# A nanobody against a DUF6318 protein

An arginine sits on a strand at one side of our site, offering a positive tip and a long stalk that other side chains can lean on. Across the site lies a helix bearing acidic residues. The target is a DUF6318 domain-containing protein from Cellulomonas carbonis, possibly a single domain of it, and the binder is a nanobody. Every structure and every verdict on binding here is a prediction from a modelled interface, and nothing is measured.

The target: MVVLAGVATACSAQEAEPAPTPTPPLEEVTHSPEPSPEPTPAPSPPQPTAAMQIADPAGAEAAAAYFIELFLYTMESGDTGPWDRASDPACDFCRASSEEATSIRTSDQRYVDLGLTVTDVGLIRFEDAVGTFLVEVAYDSRGVEIRSEQGEVVDTRAEGSAFLALEIGYLPGDGWHLVGAQRLSESVR

The starting nanobody: EVQLVESGGGLVQAGGSLRLSCAASGSISRILEMRWYRQAPGKQRELVASITSGGSTNYVDSVKGRFTISRDNAENTLYLQMNSLKPEDTAVYYCWDIRFFPFPDDYWGQGTQVTVSS

A model of the two together, with the target as the first chain:
């Protein structure tokens, strides 16, 4: 019976196949005329912006936003190369991020709906003794799933808002690099 | 789903010791940072100690030299060894973790009471 075959509740069992109008000669469309999968361009790492070319407060703020985009690229793609090259060896957050991306990739898992939207960026201070900028980033995070190769949800991350303090430095010839990060319980600016 | 369950609290004389435990569901080796917080009556919750996945630790000044945070990834457990306890250490102690810094998720245990009598 339809009720039995339709796990879908009667919604519309009224007219399941409306063929309203004529369409057809199309063509059939014959088969997808285009190779259905045009190759989706492989994601590529974000590129530094023009503001980042100057080692000043505005450049540091632009670099902080850039590091958030690079983080998203790293988690989604599993390509830790650009991240590791932009990371200071003493940065625990940098290492943990690289390890997480590697773990997801080697377990054949993937993030679904990963997104961090920067809502504010501002310098906290410049540390003259070590030559680094401390920058606060405020952001919104989407609810995120981590799925196995078979599509099963194996973990989730909640949506919400948060703050990070990023410590970033500039090395002539090499550019900006991430020295450390710390999650903040509230804005410090 | 993460669950954190504290134990090991109780009543102890000043100068004594307690060892708090926090059992975490799932493997804590993927947890970026775990912390102990405490909240005394009428006060805001404050950080006591933290430990990262790489083993780096940090302590609030009032407990340095007296408290030791550690983690045992094989037993999925966070510890706080508390020595030389003072009445000022009286509080509910909470276990906390964050799995990955950029996400806002954090998880709290229910707390365990520590009472230090003078």
């Amino acid at each position: 019976m339809v009720v039995l075959a339709g796990v879908a509740t009667a919604c519309s069992a009224q007219e399941a196949e409306p063929a309203p109008t004529p369409t057809p000669p199309l063509e059939e469309v014959t088969h997808s005329p285009e190779p259905s999968p045009e190759p989706t361009p492989a994601p590529s790492p974000p590129q530094p912006t023009a503001a980042m070319q100057i080692a000043d407060p505005a450049g540091a703020e632009a670099a902080a936003a850039y590091f958030i985009e690079l983080f998203l690229y790293t988690m989604e793609s599993g390509d830790t190369g650009p991240w590791d090259r932009a990371s200071d060896p003493a940065c625990d957050f940098c290492r943990a991020s690289s390890e997480e991306a590697t773990s997801i990739r080697t377990s054949d898992q993937r993030y679904v709906d990963l997104g961090l939207t920067v809502t504010d960026v501002g310098l906290i201070r410049f540390e003259d003794a070590v030559g680094t900028f401390l920058v606060e980033v405020a952001y919104d995070s989407r609810g995120v799933e981590i799925r196995s190769e078979q599509g099963e949800v194996v973990d989730t991350r909640a949506e919400g808002s948060a703050f990070l303090a990023l410590e970033i430095g500039y090395l002539p010839g090499d550019g900006w690099h991430l020295v450390g990060a710390q999650r903040l319980s509230e804005s410090v600016r | 789903e993460v669950q954190l369950v504290e134990s090991g609290g109780g009543l102890v004389q000043a100068g004594g010791s307690l060892r708090l435990s926090c059992a975490a569901s799932g493997s804590i080796s993927r947890i970026l940072e775990m912390r102990w917080y405490r909240q005394a009556p009428g006060k805001q919750r404050e950080l006591v100690a933290s430990i990262t996945s790489g083993g780096s630790t940090n302590y609030v000044d009032s407990v340095k030299g007296r408290f030791t945070i550690s983690r045992d990834n094989a037993e999925n457990t966070l510890y706080l060894q508390m020595n030389s306890l003072k009445p000022e250490d009286t509080a509910v102690y909470y276990c906390w973790d964050i799995r990955f810094f950029p996400f806002p998720d954090d998880y709290w245990g229910q707390g365990t009471q520590v009472t230090v009598s003078s």

Numbering runs straight along each chain, without an antibody scheme. Substitutions are always in the binder, and each candidate is compared with the template, the best design so far.

## The CDR3 loop

We begin with F100T, trading an aromatic ring for a small polar side chain. The starting design has no reliable placement on the target, so we cannot say what its Phe100 touches. The substitution is predicted to impair binding. The candidate is also unplaced, leaving no contacts to explain why.

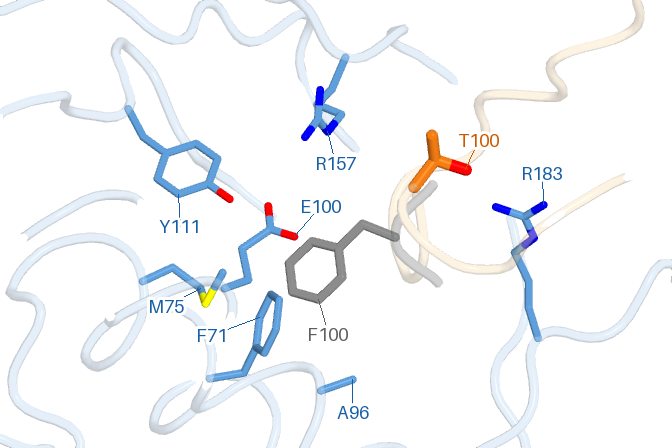
F100T near the target's Phe71, Glu100 and Arg157, with the old side chain gray, the new one orange and target residues blue. Dashes in these pictures mark polar contacts in a single prediction; a bond that most other predictions lack is treated as absent in the text.

P104T replaces a proline, likewise without known partners. This is a predicted loss, and no pose settles. Proline restrains a backbone, so the loop may miss that stiffness.

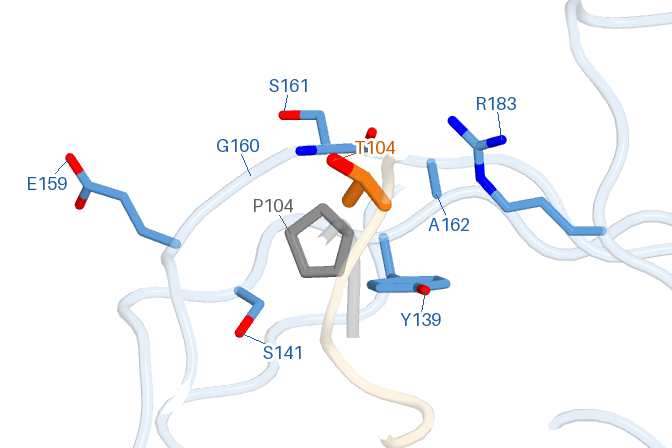
P104T with the target's Tyr139, Ser141 and Glu159.

F100Y + P102Y + D105L introduces two tyrosines and removes a charge, all at positions with no established contacts. By the model, the candidate is less likely to bind. Its placement stays uncertain, and we cannot divide the blame.

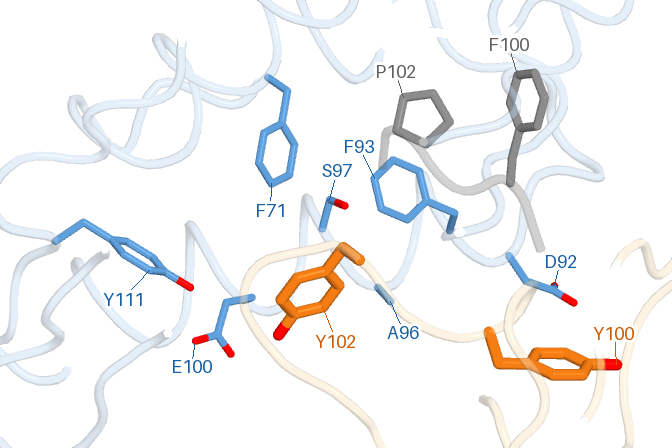
P102Y and F100Y, with the binders superimposed, near the target's Phe71, Asp92 and Phe93.

F103Y adds a hydroxyl to the binder's Phe103, whose partners are also unknown. Binding is predicted to weaken, and there is no dependable interface to inspect.

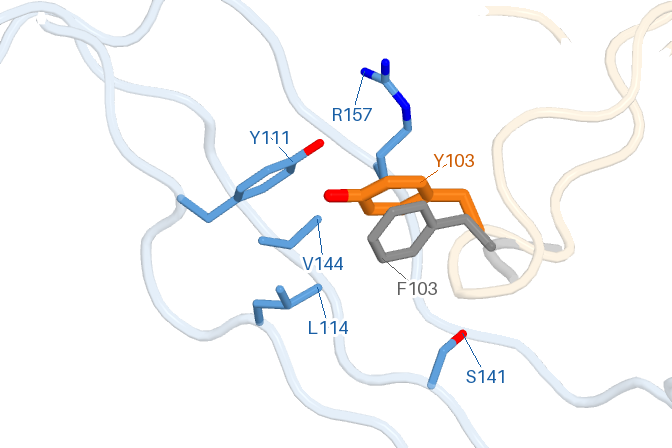
F103Y with the target's Tyr111, Leu114 and Arg157.

F103D swaps that same ring for a short acid. The model predicts a loss, again without settling on a pose.

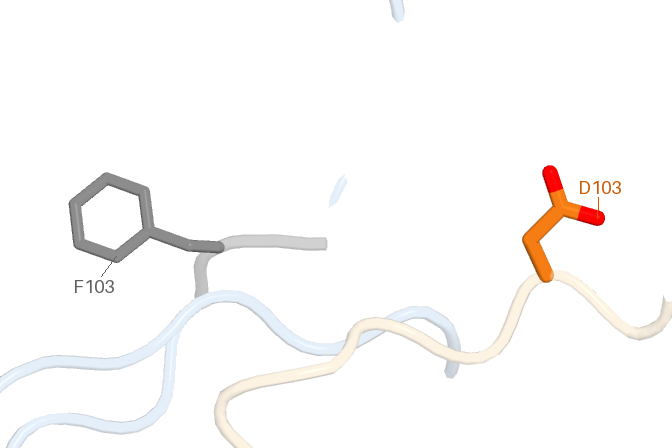
F103D with the binders superimposed and no target residue near enough to draw.

Back at the binder's unplaced Phe100, F100W enlarges the ring. This candidate is predicted to bind more weakly. It remains unplaced, so extra aromatic surface alone seems insufficient.

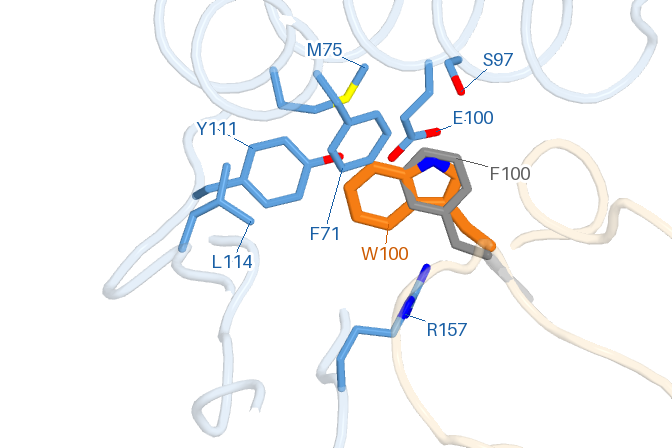
F100W with the target's Phe71, Met75 and Arg157.

F103H puts a smaller, polar ring in place of Phe103. It is predicted to impair binding, with no trustworthy contacts to say why.

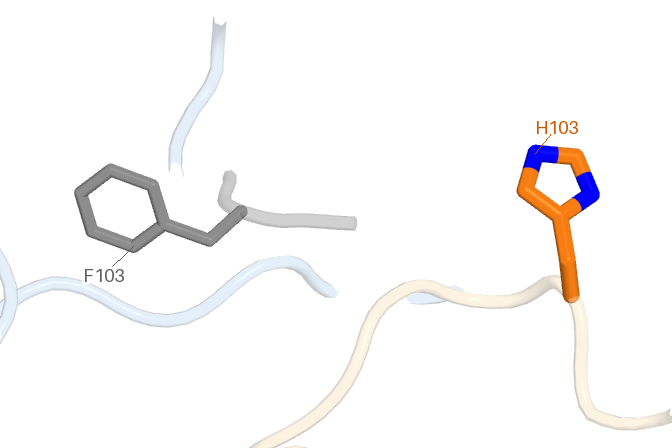
F103H with the binders superimposed and no target residue in drawing range.

F103Q offers a flexible, neutral amide there. The result is a predicted loss and another uncertain pose. Every replacement for Phe103 is more polar than the original, which suggests that this position needs a plain hydrophobic ring.

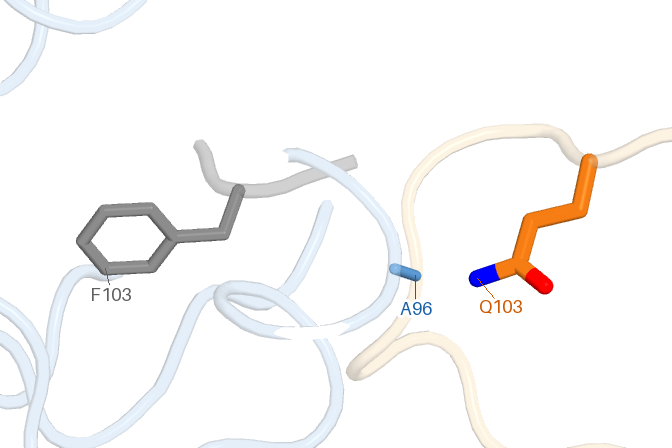
F103Q, with the binders superimposed, near the target's Ala96.

Now take F100Y alone, adding a hydroxyl to the unplaced Phe100. It is predicted to improve binding and becomes the template. A pose emerges, with the binder's Tyr100 resting against the target's Arg157. Rings pack well along arginine, and since phenylalanine, threonine and tryptophan all fare worse, both ring size and the polar tip probably matter. In the earlier triple substitution, P102Y, D105L or both apparently outweighed this benefit.

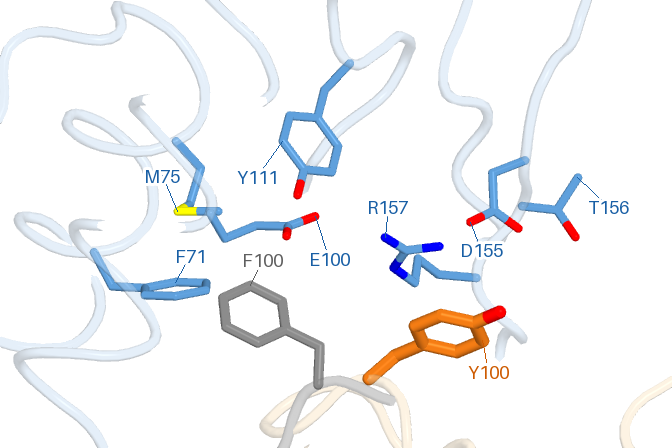
F100Y with the target's Asp155, Thr156 and Arg157.

D105N turns an acid into an amide. The binder's Asp105 packs against the target's Arg157 and Ala158 and hydrogen-bonds to the Ala158 backbone. We get a predicted gain, and carry Asn105 forward.

Asparagine keeps those contacts while its neighbours adjust. The binder's Pro104 now rests on the target's Ala158, and its Asp106 forms a salt bridge with the target's Arg183. Pro102 leaves the target's Leu164, and Pro104 loses a backbone hydrogen bond to Arg183. A neutral amide may suit a backbone partner better than a charge does, though the rearrangement could matter as much.

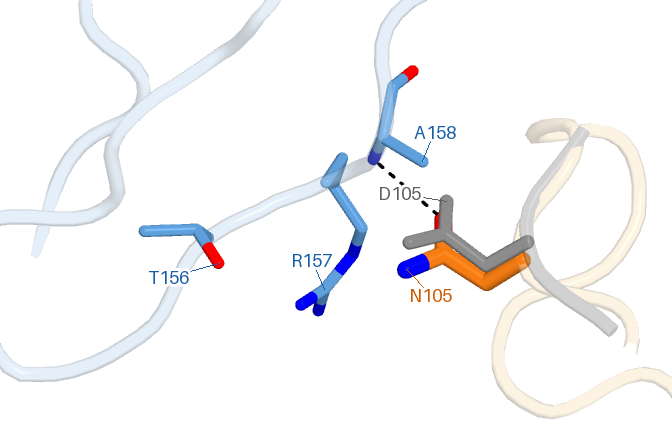
D105N with the target's Thr156, Arg157 and Ala158.

## CDR1 alongside CDR3

E33S shortens and neutralizes the binder's Glu33, in CDR1, which only grazes the target's Gln182. The predicted loss is large. The pose becomes unreliable, which so faint a contact does not explain.

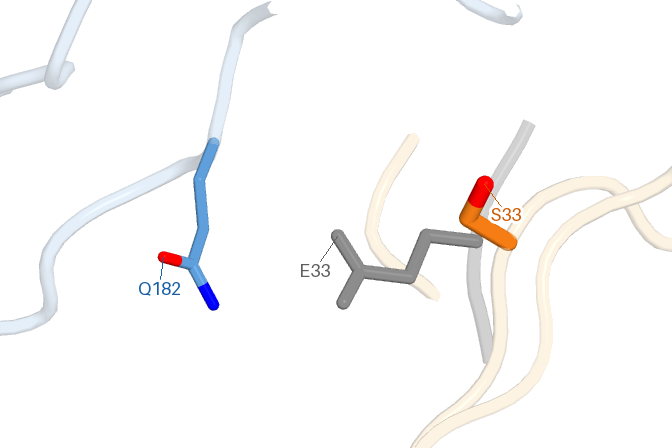
E33S, superimposed on the template's pose, beside the target's Gln182.

Y100W replaces the CDR3 tyrosine, which in this template packs on the target's Arg157 and hydrogen-bonds to its Asp155. The candidate is far less likely to bind, by the model, and has no settled placement. Tryptophan is bulkier and lacks the hydroxyl, so it probably cannot serve both partners.

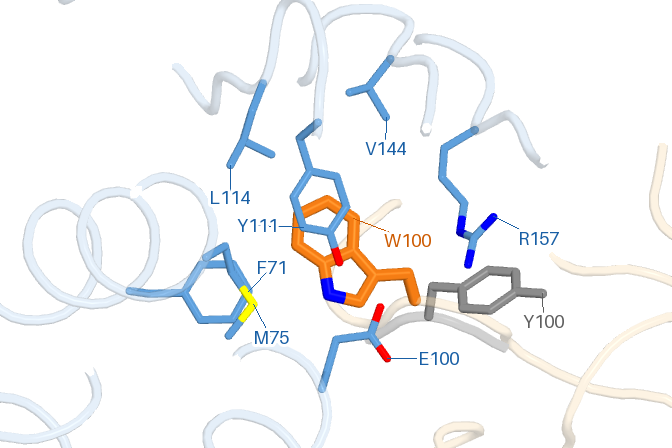
Y100W with the target's Phe71, Tyr111 and Arg157.

I28T makes the binder's Ile28 smaller and more polar; that CDR1 residue has no consistent contact with the target. Binding is predicted to weaken sharply, and the pose is lost. Contacts offer no explanation, although isoleucine might support the loop's own shape.

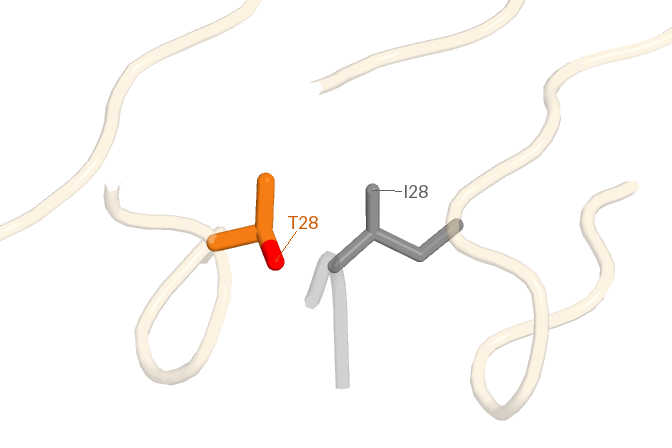
I28T superimposed on the template's pose, with no target residue close enough to show.

E33D keeps the charge of Glu33, the residue brushing the target's Gln182, but shortens its reach. This is a large predicted loss, with no reliable pose. Charge alone evidently cannot stand in for glutamate in this template.

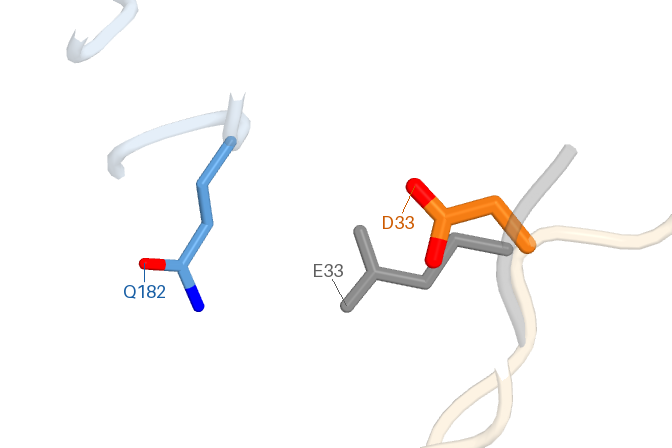
E33D, superimposed on the template's pose, near the target's Gln182.

S29H + E33S + F101L alters both loops. The binder's Ser29 has no steady partner, Glu33 skims the target's Gln182, and Phe101 packs against the target's Phe93, Leu164, Ala181, Gln182 and Arg183. The candidate is predicted to bind much more tightly, and all three substitutions enter the template.

The nanobody shifts. His29 still has no steady partner, Ser33 lightly touches the target's Ala96 and Glu99, and Leu101 keeps only Phe93 and Arg183. The binder's Leu32 leaves the target's Asp92 and Phe93, and its Thr52 gives up a hydrogen bond to Asp92. Meanwhile the binder's Arg35 forms a salt bridge with Asp92 and hydrogen-bonds to the target's Gln182 and Ala181 backbone.

Smaller side chains at 33 and 101 may give Arg35 room to reach in. But E33S alone was a predicted loss, so the credit goes to the combination.

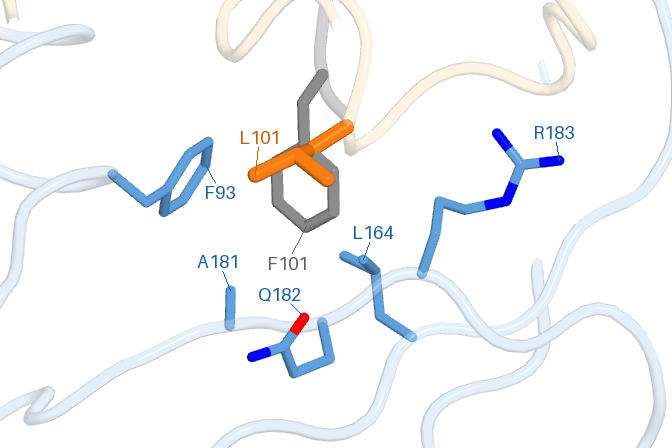
F101L with the target's Phe93, Leu164, Ala181, Gln182 and Arg183.

## CDR1 and CDR2 at the target's helix

S33T adds a methyl group to the binder's Ser33, which just reaches the target's Ala96 and Glu99. It is predicted to impair binding severely. Threonine also grazes the target's Asp92, and the binder's Leu101 gains a backbone hydrogen bond to the target's Arg183. But CDR2 loosens: its Thr52 loses Ala96 and Glu99, and its Ser53 loses a backbone hydrogen bond to Glu99. The branch probably crowds CDR2 off the helix.

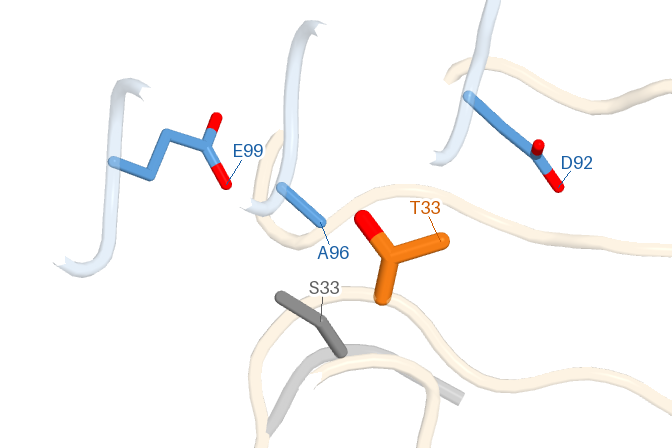
S33T with the target's Asp92, Ala96 and Glu99.

S50F puts a large ring in CDR2, where the binder's Ser50 packs against and hydrogen-bonds to the target's Asp92. The model predicts much weaker binding. Phe50 makes only glancing contact with the target's Asp92 and Arg95. The binder's Arg35 loses its hydrogen bonds to the target's Ala181 and Gln182, and framework Tyr37 also lets go of Gln182. New contacts, from the binder's Val2 to the target's Asp155 and from Ser33 to its Glu99, do not compensate. The ring likely disrupts a snug polar network.

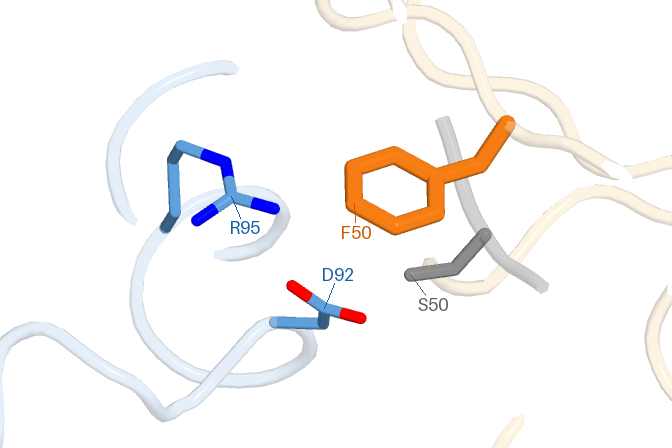
S50F with the target's Asp92 and Arg95.

S33E restores glutamate in place of the serine lying lightly against the target's Ala96 and Glu99. The outcome is a large predicted loss. The pose shifts, and Glu33 again skims the target's Gln182. The binder's Leu32, Gly54 and Ile98 pick up the target's Phe93, Asp92 and Arg183, respectively, but Arg35 loses its salt bridge and hydrogen bonds.

This isolates Ser33 as necessary to the template's predicted gain. A long acid may fit poorly beside the acidic helix, or compete for Arg35. Since glutamate beat serine before His29 and Leu101 arrived, the preference seems to depend on the pose.

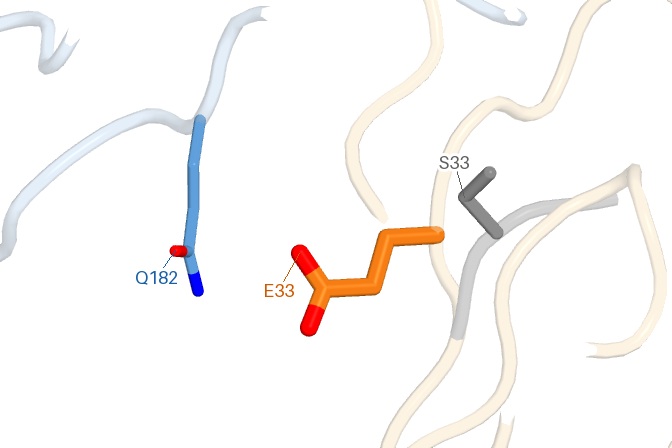
S33E, with the binders superimposed, near the target's Gln182.

## What this target wants

The best design carries S29H + E33S + F100Y + F101L + D105N. It has a confidently modelled interface and is predicted to bind far more tightly than the start.

Its sequence: EVQLVESGGGLVQAGGSLRLSCAASGSIHRILSMRWYRQAPGKQRELVASITSGGSTNYVDSVKGRFTISRDNAENTLYLQMNSLKPEDTAVYYCWDIRYLPFPNDYWGQGTQVTVSS

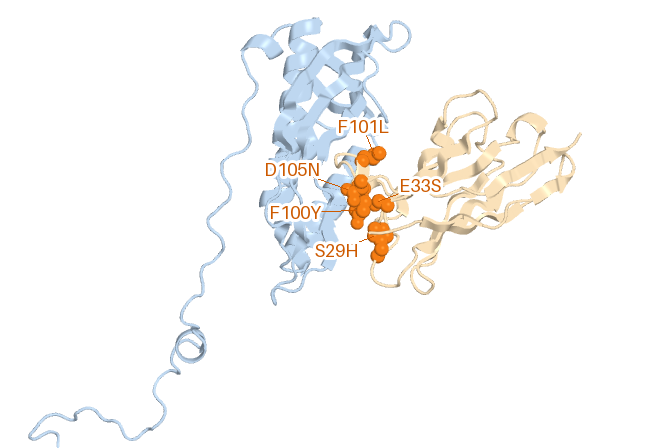
The final complex, with the target pale blue, the binder pale orange and side chains that differ from the start as orange spheres.

Along the target's strands, the predictions favor a shaped, largely hydrophobic CDR3. Tyr100 supplies a ring for the target's Arg157 and a hydrogen bond to its Asp155. Phe103 lies against the target's Phe71, Leu114, Leu116 and Arg157, while Leu101 and Pro102 cover its Phe93. Pro104 rests along the target's Ala158 to Gly160 stretch, and neutral Asn105 bonds to the Ala158 backbone.

At the helix, they favor small polar side chains around a positive charge. The binder's Arg35 pairs with the target's Asp92 and, with Tyr37, holds its Gln182. Ser50 also bonds to Asp92, and the binder's Thr52, Ser53 and Gly54 gather around the target's Glu99. In this pose, position 33 does best as a small, unbranched serine.

The predictions argue against bulk at binder position 50, branching or glutamate at 33 in this pose, tryptophan or threonine at 100, and polar replacements at 103 or 104. They also favor keeping Ile28: a residue can matter without steadily touching the target.